# Shaping a minibinder against a luciferase domain-containing protein

The surface covered by this 71-residue, three-helix minibinder lay mostly on the strands and loops of its target, a luciferase domain-containing protein. It combined a cluster of histidines, several exposed hydrophobic side chains and a number of positively charged residues. All structures and binding outcomes described here were computed by prediction, and none was measured in a laboratory.

Target sequence: MTGTQAKILETVLTWDGVTQEPHRFGGVEFRLGKREIGHIHGDWLVDIPFPTAVRDEVLAAGLADAHHILPDSGWISRYLRQPADVETAISLLRRSYEIALKQRHKRGLSTASGADQRETL

Starting binder sequence: QLTAAERRRMRRVARRIVREAVEERGGDIDEEVIDSLLRRLQRNFEERGLKPTEEAVGEAIDPALVLYFAQ

Co-folded model of the target and the binder:
Amino acid sequence: MTGTQAKILETVLTWDGVTQEPHRFGGVEFRLGKREIGHIHGDWLVDIPFPTAVRDEVLAAGLADAHHILPDSGWISRYLRQPADVETAISLLRRSYEIALKQRHKRGLSTASGADQRETL
Amino acid sequence: QLTAAERRRMRRVARRIVREAVEERGGDIDEEVIDSLLRRLQRNFEERGLKPTEEAVGEAIDPALVLYFAQ
């Protein structure tokens, strides 16, 4: 589908603190500070990082596929084939953003304790 | 199994991607952390029979970068 990247950018870049950067091979990635929250390949694929438990939920709900290169990782691949796929991709990116935002906020509040949640590869 | 040449190319590409990503964000990363990542990357590619193209290596590095910058 044509124009899906532009549609996603229009929404995602309105989220507080989100920036866009070039992603390898002509793609675009979204970051919150230094942390990537997802990236787009052309107009046809969005790859999004999640904690493993959240990734499992997303796959079980039928909302995305396992990542196209690392199917056992916490990442998902959401293909953009129909207009409704754009809305789903934005919703998944929003979830990734909110997780990143909560983790950043938790670090700011818990500097004395040092408690962080981590995902391994 | 990756060939020796494929392993060398994969390690070279992956090191470049990691260093560029860290430097772009104004950070620094220990070589030991990079070496540990490269060993894990190699295992993942061999277990899955993946060819170490620059595209595949880059996409396989992204999870590690997310974890590194989430701290």
């Amino acid at each position: 589908m044509t124009g899906t990247q532009a549609k996603i950018l229009e929404t995602v870049l309105t989220w507080d603190g989100v920036t866009q950067e070039p992603h390898r091979f002509g793609g675009v990635e979204f970051r919150l500070g230094k942390r990537e929250i997802g990236h787009i390949h052309g107009d046809w694929l969005v790859d999004i990082p999640f904690p493993t438990a959240v990734r499992d939920e997303v796959l079980a709900a039928g909302l995305a596929d396992a990542h196209h290169i690392l199917p056992d990782s916490g990442w998902i691949s959401r293909y953009l084939r129909q207009p409704a796929d754009v809305e789903t991709a934005i919703s998944l990116l929003r979830r990734s953003y909110e997780i990143a935002l909560k983790q950043r906020h938790k670090r700011g509040l818990s500097t004395a304790s040092g408690a962080d949640q981590r995902e391994t590869l | 199994q990756l060939t020796a040449a494929e392993r060398r190319r994969m390690r070279r590409v992956a090191r470049r991607i990691v260093r560029e990503a860290v430097e772009e964000r104004g950070g620094d990363i220990d070589e030991e952390v990079i070496d540990s990542l490269l060993r894990r990357l190699q295992r993942n590619f061999e277990e899955r029979g993946l060819k170490p193209t620059e595209e595949a290596v880059g996409e396989a590095i992204d999870p590690a970068l997310v974890l590194y910058f989430a701290q």

Every mutation was in the binder. Each variant was built from and compared with the reference, the best design up to that point.

## 1. E55M/G58E

The predicted verdict on E55M/G58E was greatly reduced binding. In binder helix 3, Glu55 had rested against target Phe25, and the backbone of Gly58 had hydrogen-bonded to target Arg24. The variant could not be placed reliably on the target, leaving no new contacts to examine. A side chain replacing glycine may have crowded this close approach, though either mutation could have been responsible. The starting design remained the reference.

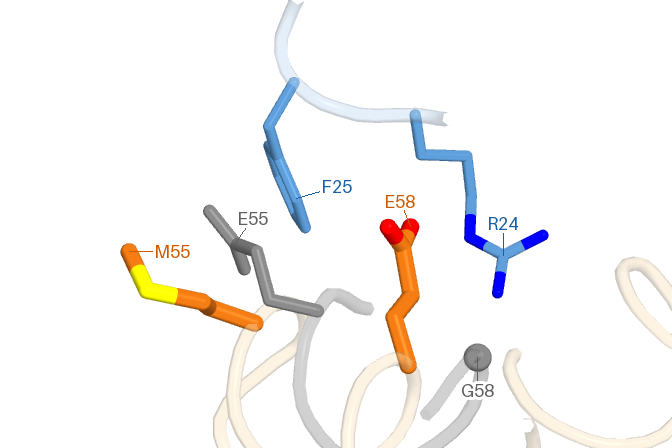
G58E and E55M near target Arg24 and Phe25, with old side chains gray, new ones orange and target residues blue. Only one of the repeated predictions is pictured each time, with dashes for its possible hydrogen bonds; a bond that most other predictions lack is treated as absent in the text.

## 2. E47R/P63N

The modelled affinity of the E47R/P63N variant came out far ahead of the reference. In helix 3, Pro63 had leaned on target Leu70 and Trp75. Asn63 stayed against Trp75, added a backbone hydrogen bond to it, and hydrogen-bonded to target His67. The binder shifted, bringing Asn44 and Phe45 of helix 2 onto target Ile69.

Position 47, also in helix 2, had no lasting contact before or after. The contacts therefore suggested a benefit from replacing proline, which cannot donate a backbone hydrogen bond, although neither mutation was tested alone. Both were carried forward.

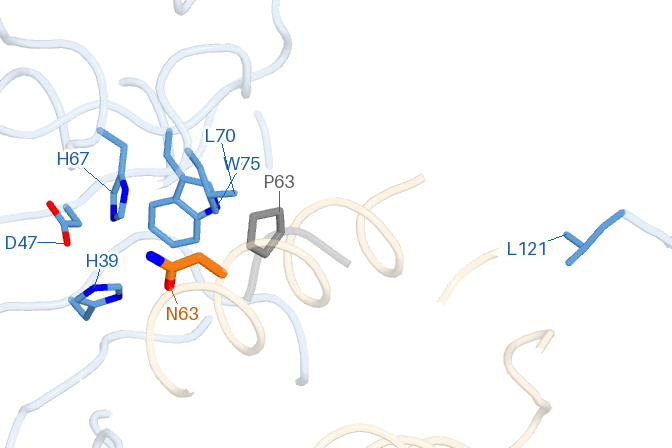
P63N among target His39, Asp47, His67, Leu70, Trp75 and Leu121.

## 3. R48S/N63Y

Predicted binding after R48S/N63Y was about on par with that of the reference. In helix 2, the short Ser48 gave up the contacts of Arg48 with target His68 and Pro71. Tyr63 lost the hydrogen bonds made by Asn63, but spread over target Pro49, Gly74 and Trp75 and bonded to the backbone of target Phe50. Gains and losses may have cancelled as the binder shifted. Neither mutation was kept.

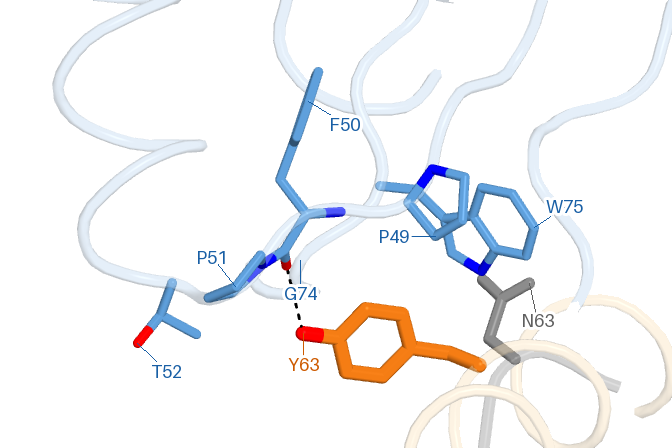
N63Y near target Pro49, Phe50, Gly74 and Trp75, with the old binder laid onto the new pose.

## 4. R16K/A56Y

Against the reference, R16K/A56Y was predicted to roughly tie on binding. In helix 1, Arg16 had sat close to the similarly charged target Arg24, whereas Lys16 had no regular partner. In helix 3, Ala56 had grazed target Ile69, and Tyr56 instead reached target Phe25. These apparent gains may have been offset by losses elsewhere, including the hydrogen bond from binder Glu59 to target His41. The reference stood.

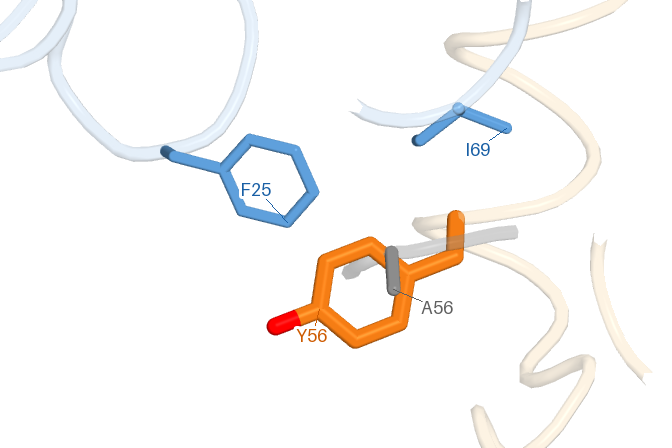
A56Y with target Phe25 and Ile69.

## 5. L50Y/E55W

The computed effect of L50Y/E55W was strongly unfavorable for binding. In a binder loop, Leu50 had only brushed target His68 and Ile69, while Tyr50 hydrogen-bonded to the His68 backbone. Trp55 kept the contact with target Phe25 and extended to His68 and Ile69. Binder Arg48 stopped resting on His68, but the contacts did not explain so large a drop. The pair was discarded.

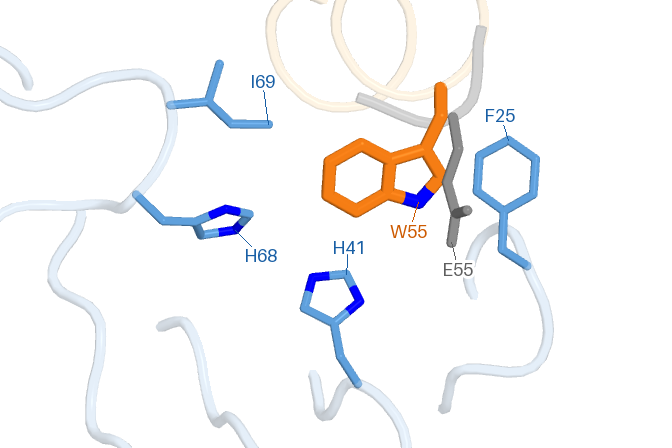
E55W with target Phe25, His41, His68 and Ile69.

## 6. E55W/A60E

The binder with E55W/A60E was predicted to underperform the reference by a wide margin. In helix 3, Glu55 had touched target Phe25 and Ala60 had touched target Ile69, but no dependable arrangement emerged for the variant. A charge at position 60 may have suited its hydrophobic neighbor poorly, and Trp55 had now appeared in two large losses. Neither mutation was retained.

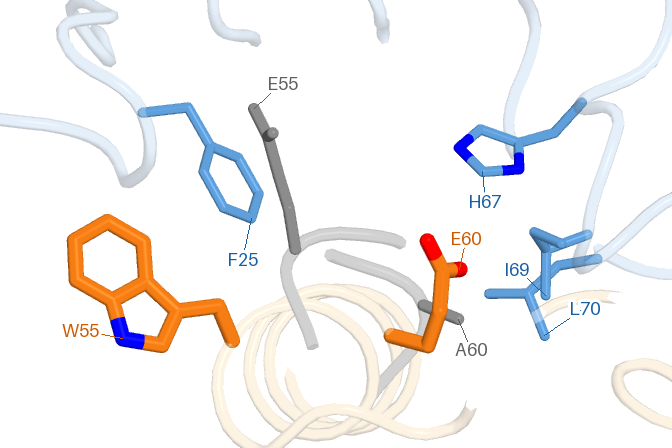
A60E and E55W with target Phe25, His67, Ile69 and Leu70.

## 7. I17E/F45M

For I17E/F45M, the computed verdict was reduced binding. Ile17 in helix 1 had lightly touched target Arg24, and Phe45 had lain against target Ile69. Neither replacement held a contact, and in the shifted complex binder Asn44 lost its hydrogen bond to the Ile69 backbone. Flexible methionine may have supported helix 2 less well than a rigid ring. The reference was unchanged.

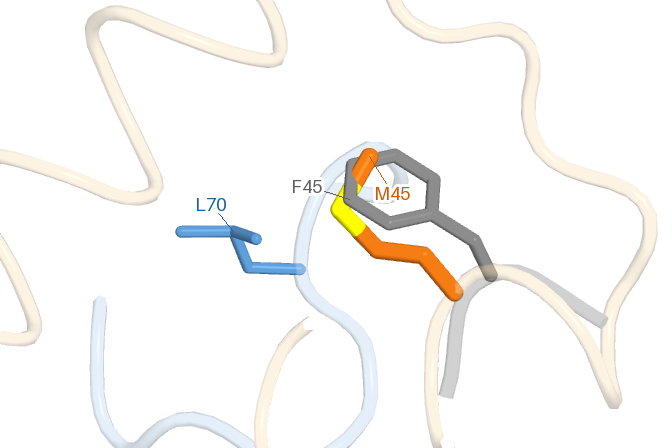
F45M near target Leu70, with the old binder superimposed on the new pose.

## 8. F45I/E59P

Set against the reference, the predicted affinity of F45I/E59P fell far behind. Ile45 lost the contact with target Ile69. Glu59, though near the negative charge of target Asp47, had hydrogen-bonded to target His41, whereas Pro59 simply lay against target Phe25. Proline cannot replace that side-chain bond and may also have strained helix 3. Both mutations were plausible culprits, and both were dropped.

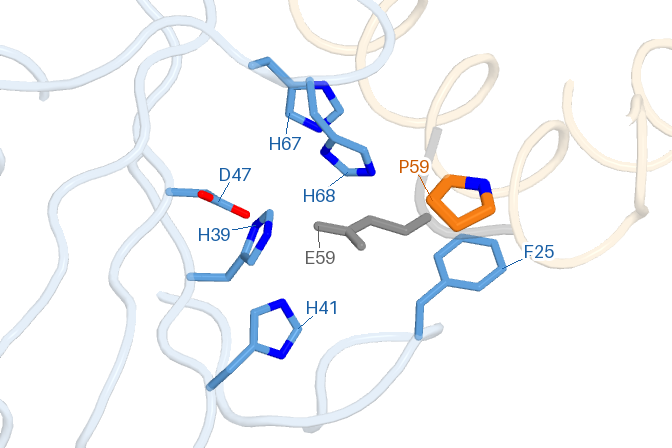
E59P with target Phe25, His39, His41, Asp47, His67 and His68.

## 9. E24W/N63L

Modelled binding after E24W/N63L was far worse than that of the reference. In helix 1, Glu24 had made a backbone hydrogen bond to target Lys34, while Trp24 found no stable partner. Leu63 still touched target Trp75, but the hydrogen bonds to it and to target His67 were gone, and the binder docked differently. Losing polar anchors on two helices at once may explain the result. The variant was set aside.

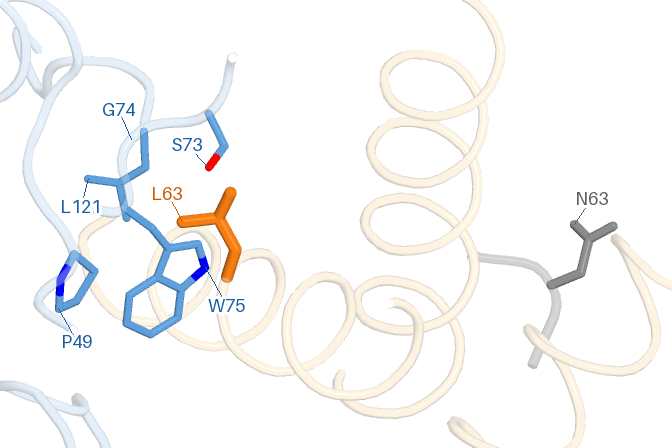
N63L near target Pro49, Ser73, Gly74, Trp75 and Leu121, with the old binder laid onto the new pose.

## 10. R25E/N63A

Against the reference, the prediction for R25E/N63A was a likely tie on binding. Arg25 in helix 1 had hydrogen-bonded to the backbone of target Lys34, a residue that Glu25 only skimmed. Ala63 lost the bond to target His67 but preserved both the packing and the backbone hydrogen bond with target Trp75. This suggested that the asparagine side chain was dispensable, and that escaping proline might have mattered more. The reference stayed in place.

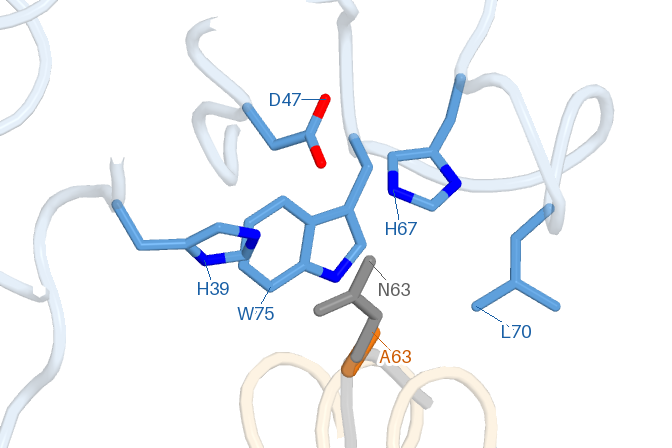
N63A with target His39, Asp47, His67, Leu70 and Trp75.

## 11. E24V/E54R

The predicted effect of E24V/E54R was unfavorable for binding. Val24 lost the backbone bond to target Lys34. In helix 3, Glu54 had lacked a consistent contact, and Arg54 only just reached target Phe25. The binder moved, and its Arg7 gained a salt bridge to target Asp72 while its Asn44 and Phe45 left target Ile69. That exchange was apparently a poor one, and the pair was not kept.

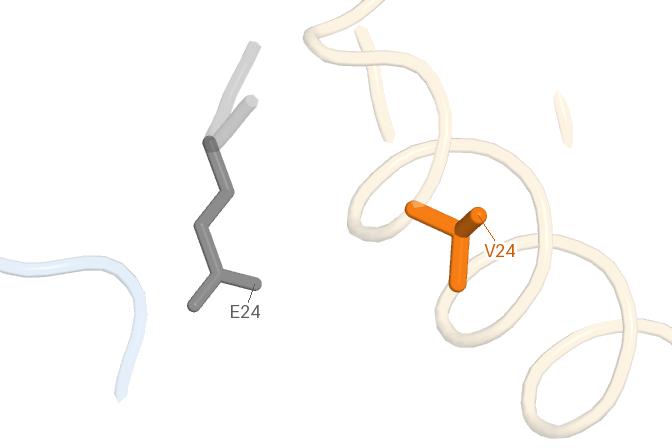
E24V, with the old binder laid onto the new pose and no target residue close enough to draw.

## 12. E55Q/D62Q

The binder with E55Q/D62Q was predicted to outbind the reference. In helix 3, Asp62 had formed a salt bridge with target Arg24. Gln62 instead lay against Arg24 and target Phe25, while binder Glu20 took up a salt bridge to that arginine. Gln55 retained only a light touch on Phe25. Neutral amides may have suited the aromatic neighborhood better while Arg24 still had a charged partner. Both mutations entered the reference.

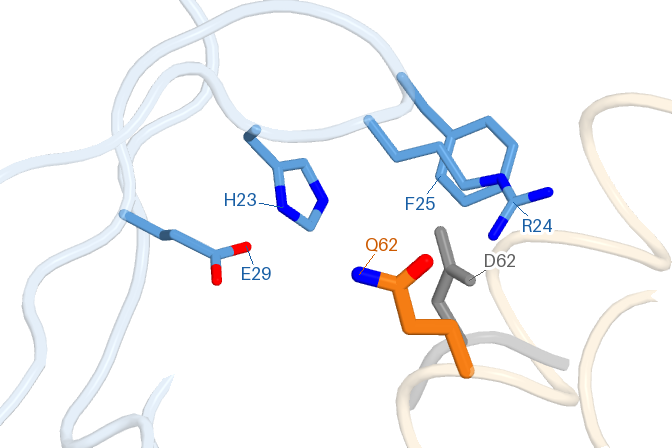
D62Q with target His23, Arg24, Phe25 and Glu29.

## 13. G58L/A70S

The modelled verdict on G58L/A70S was sharply reduced binding. At the end of helix 3, Ser70 kept alanine's contact with target Arg35 and added backbone hydrogen bonds to it and target Arg107. Gly58 had grazed target Phe25, whereas Leu58 pressed on target Arg24, and binder Glu20 lost its salt bridge there. Binder Gln62 also left Phe25. As in variant 1, a bulky residue at position 58 may have been in the way. Neither mutation was adopted.

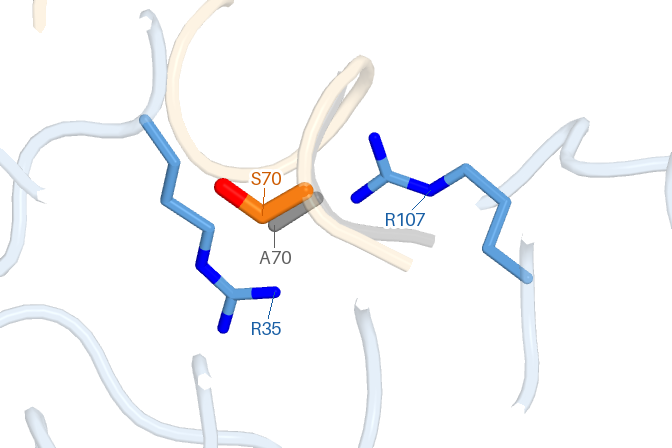
A70S with target Arg35 and Arg107.

## 14. V33L/Q62I

The computed affinity of the V33L/Q62I variant came out far behind the reference. Val33 in helix 2 had touched target Leu121, and Leu33 did not maintain that contact. Ile62 met the same target residues as Gln62, Arg24 and Phe25. Isoleucine lacks a polar group to offer arginine, but the contacts did not account for the size of the loss. The reference held.

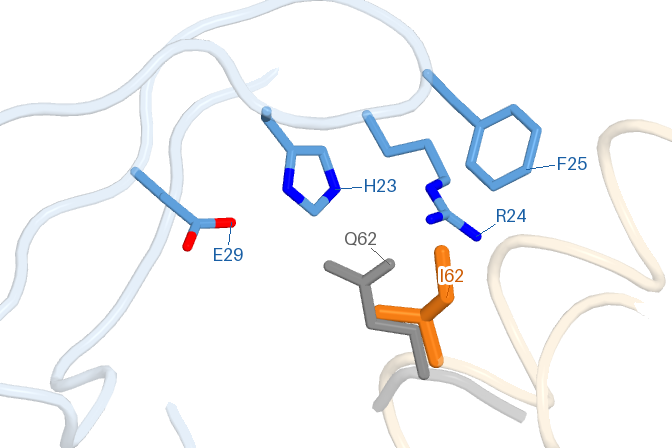
Q62I with target His23, Arg24, Phe25 and Glu29.

## 15. R25Q/A64S

Predicted binding after R25Q/A64S was better than that of the reference. Arg25 had been close to the positive charge of target Arg118, whereas neutral Gln25 rested on target Lys34 and hydrogen-bonded to its backbone. In helix 3, Ser64 made the same faint contacts as alanine with target Leu70, Trp75 and Leu121. Binder Arg40 and Asn44 lost their links to target Asp72. Less repulsion together with the Lys34 contact may have outweighed this, although Ser64 could also have contributed. Both mutations were carried forward.

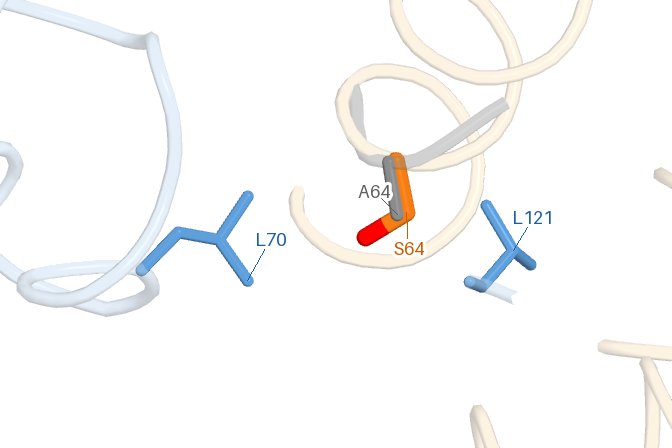
A64S with target Leu70 and Leu121.

## 16. L37I/F45Y

Against the reference, L37I/F45Y was expected to lose heavily on binding. In helix 2, Ile37 gave up leucine's contact with target Leu121, and Tyr45 scarcely reached target Ile69. Binder Arg48 also lost its bond to target His68 and its contact with target Pro71. Even a moved branch and an added hydroxyl may have been enough to disturb the fit of this helix. The pair was rejected.

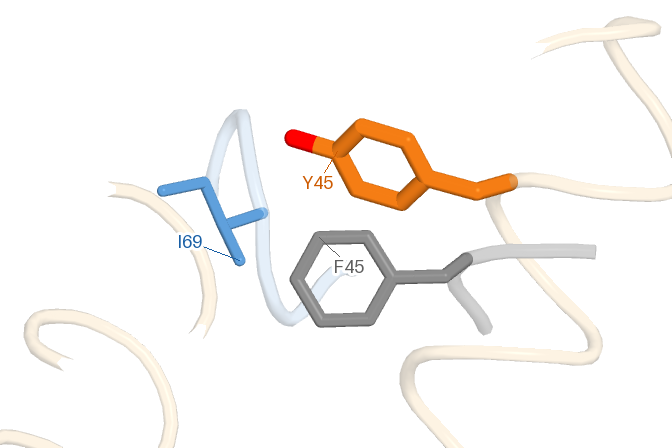
F45Y with target Ile69.

## The final design

Variant 15 was the best overall, with predicted binding far better than that of the start and a confidently modelled interface. It carried R25Q/E47R/E55Q/D62Q/P63N/A64S.

Final binder sequence: QLTAAERRRMRRVARRIVREAVEEQGGDIDEEVIDSLLRRLQRNFERRGLKPTEQAVGEAIQNSLVLYFAQ

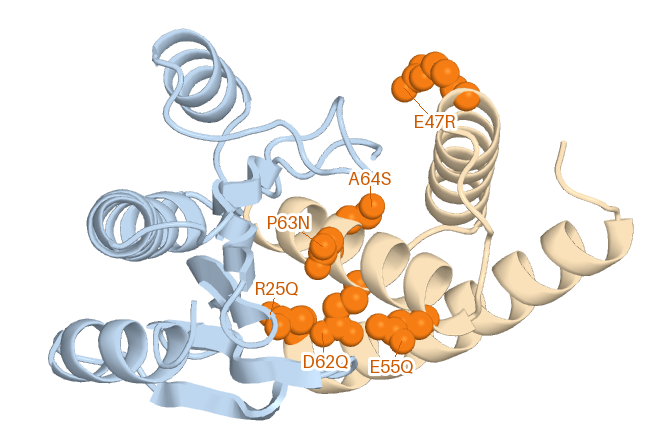
The final complex, with the target pale blue, the binder pale orange and side chains that differ from the start as orange spheres.

## What this target wants from a binder

Because mutations came in pairs, preferences at single positions remained inferences. Along binder helix 3, the predictions favored Glu59 bonded to target His23, His39 and His41, a neutral Gln62 beside target Arg24, and small residues at 58 and 60. Binder Asn63, Val66 and Leu67 covered target Trp75, with alanine or tyrosine apparently tolerated at 63.

In helix 2, they favored hydrophobic contacts, with Phe45 on target Ile69 and Val33 and Leu37 on target Leu121. In helix 1, they favored acidic Glu20 and Glu24 opposite target Arg24 and Arg31, and a neutral Gln25 at target Lys34.

The predictions disfavored designs with proline at binder position 59 or 63, large hydrophobic residues at 55, larger side chains at 58 or 60, hydrophobic residues at 24 or 62, or any tested replacement of Phe45.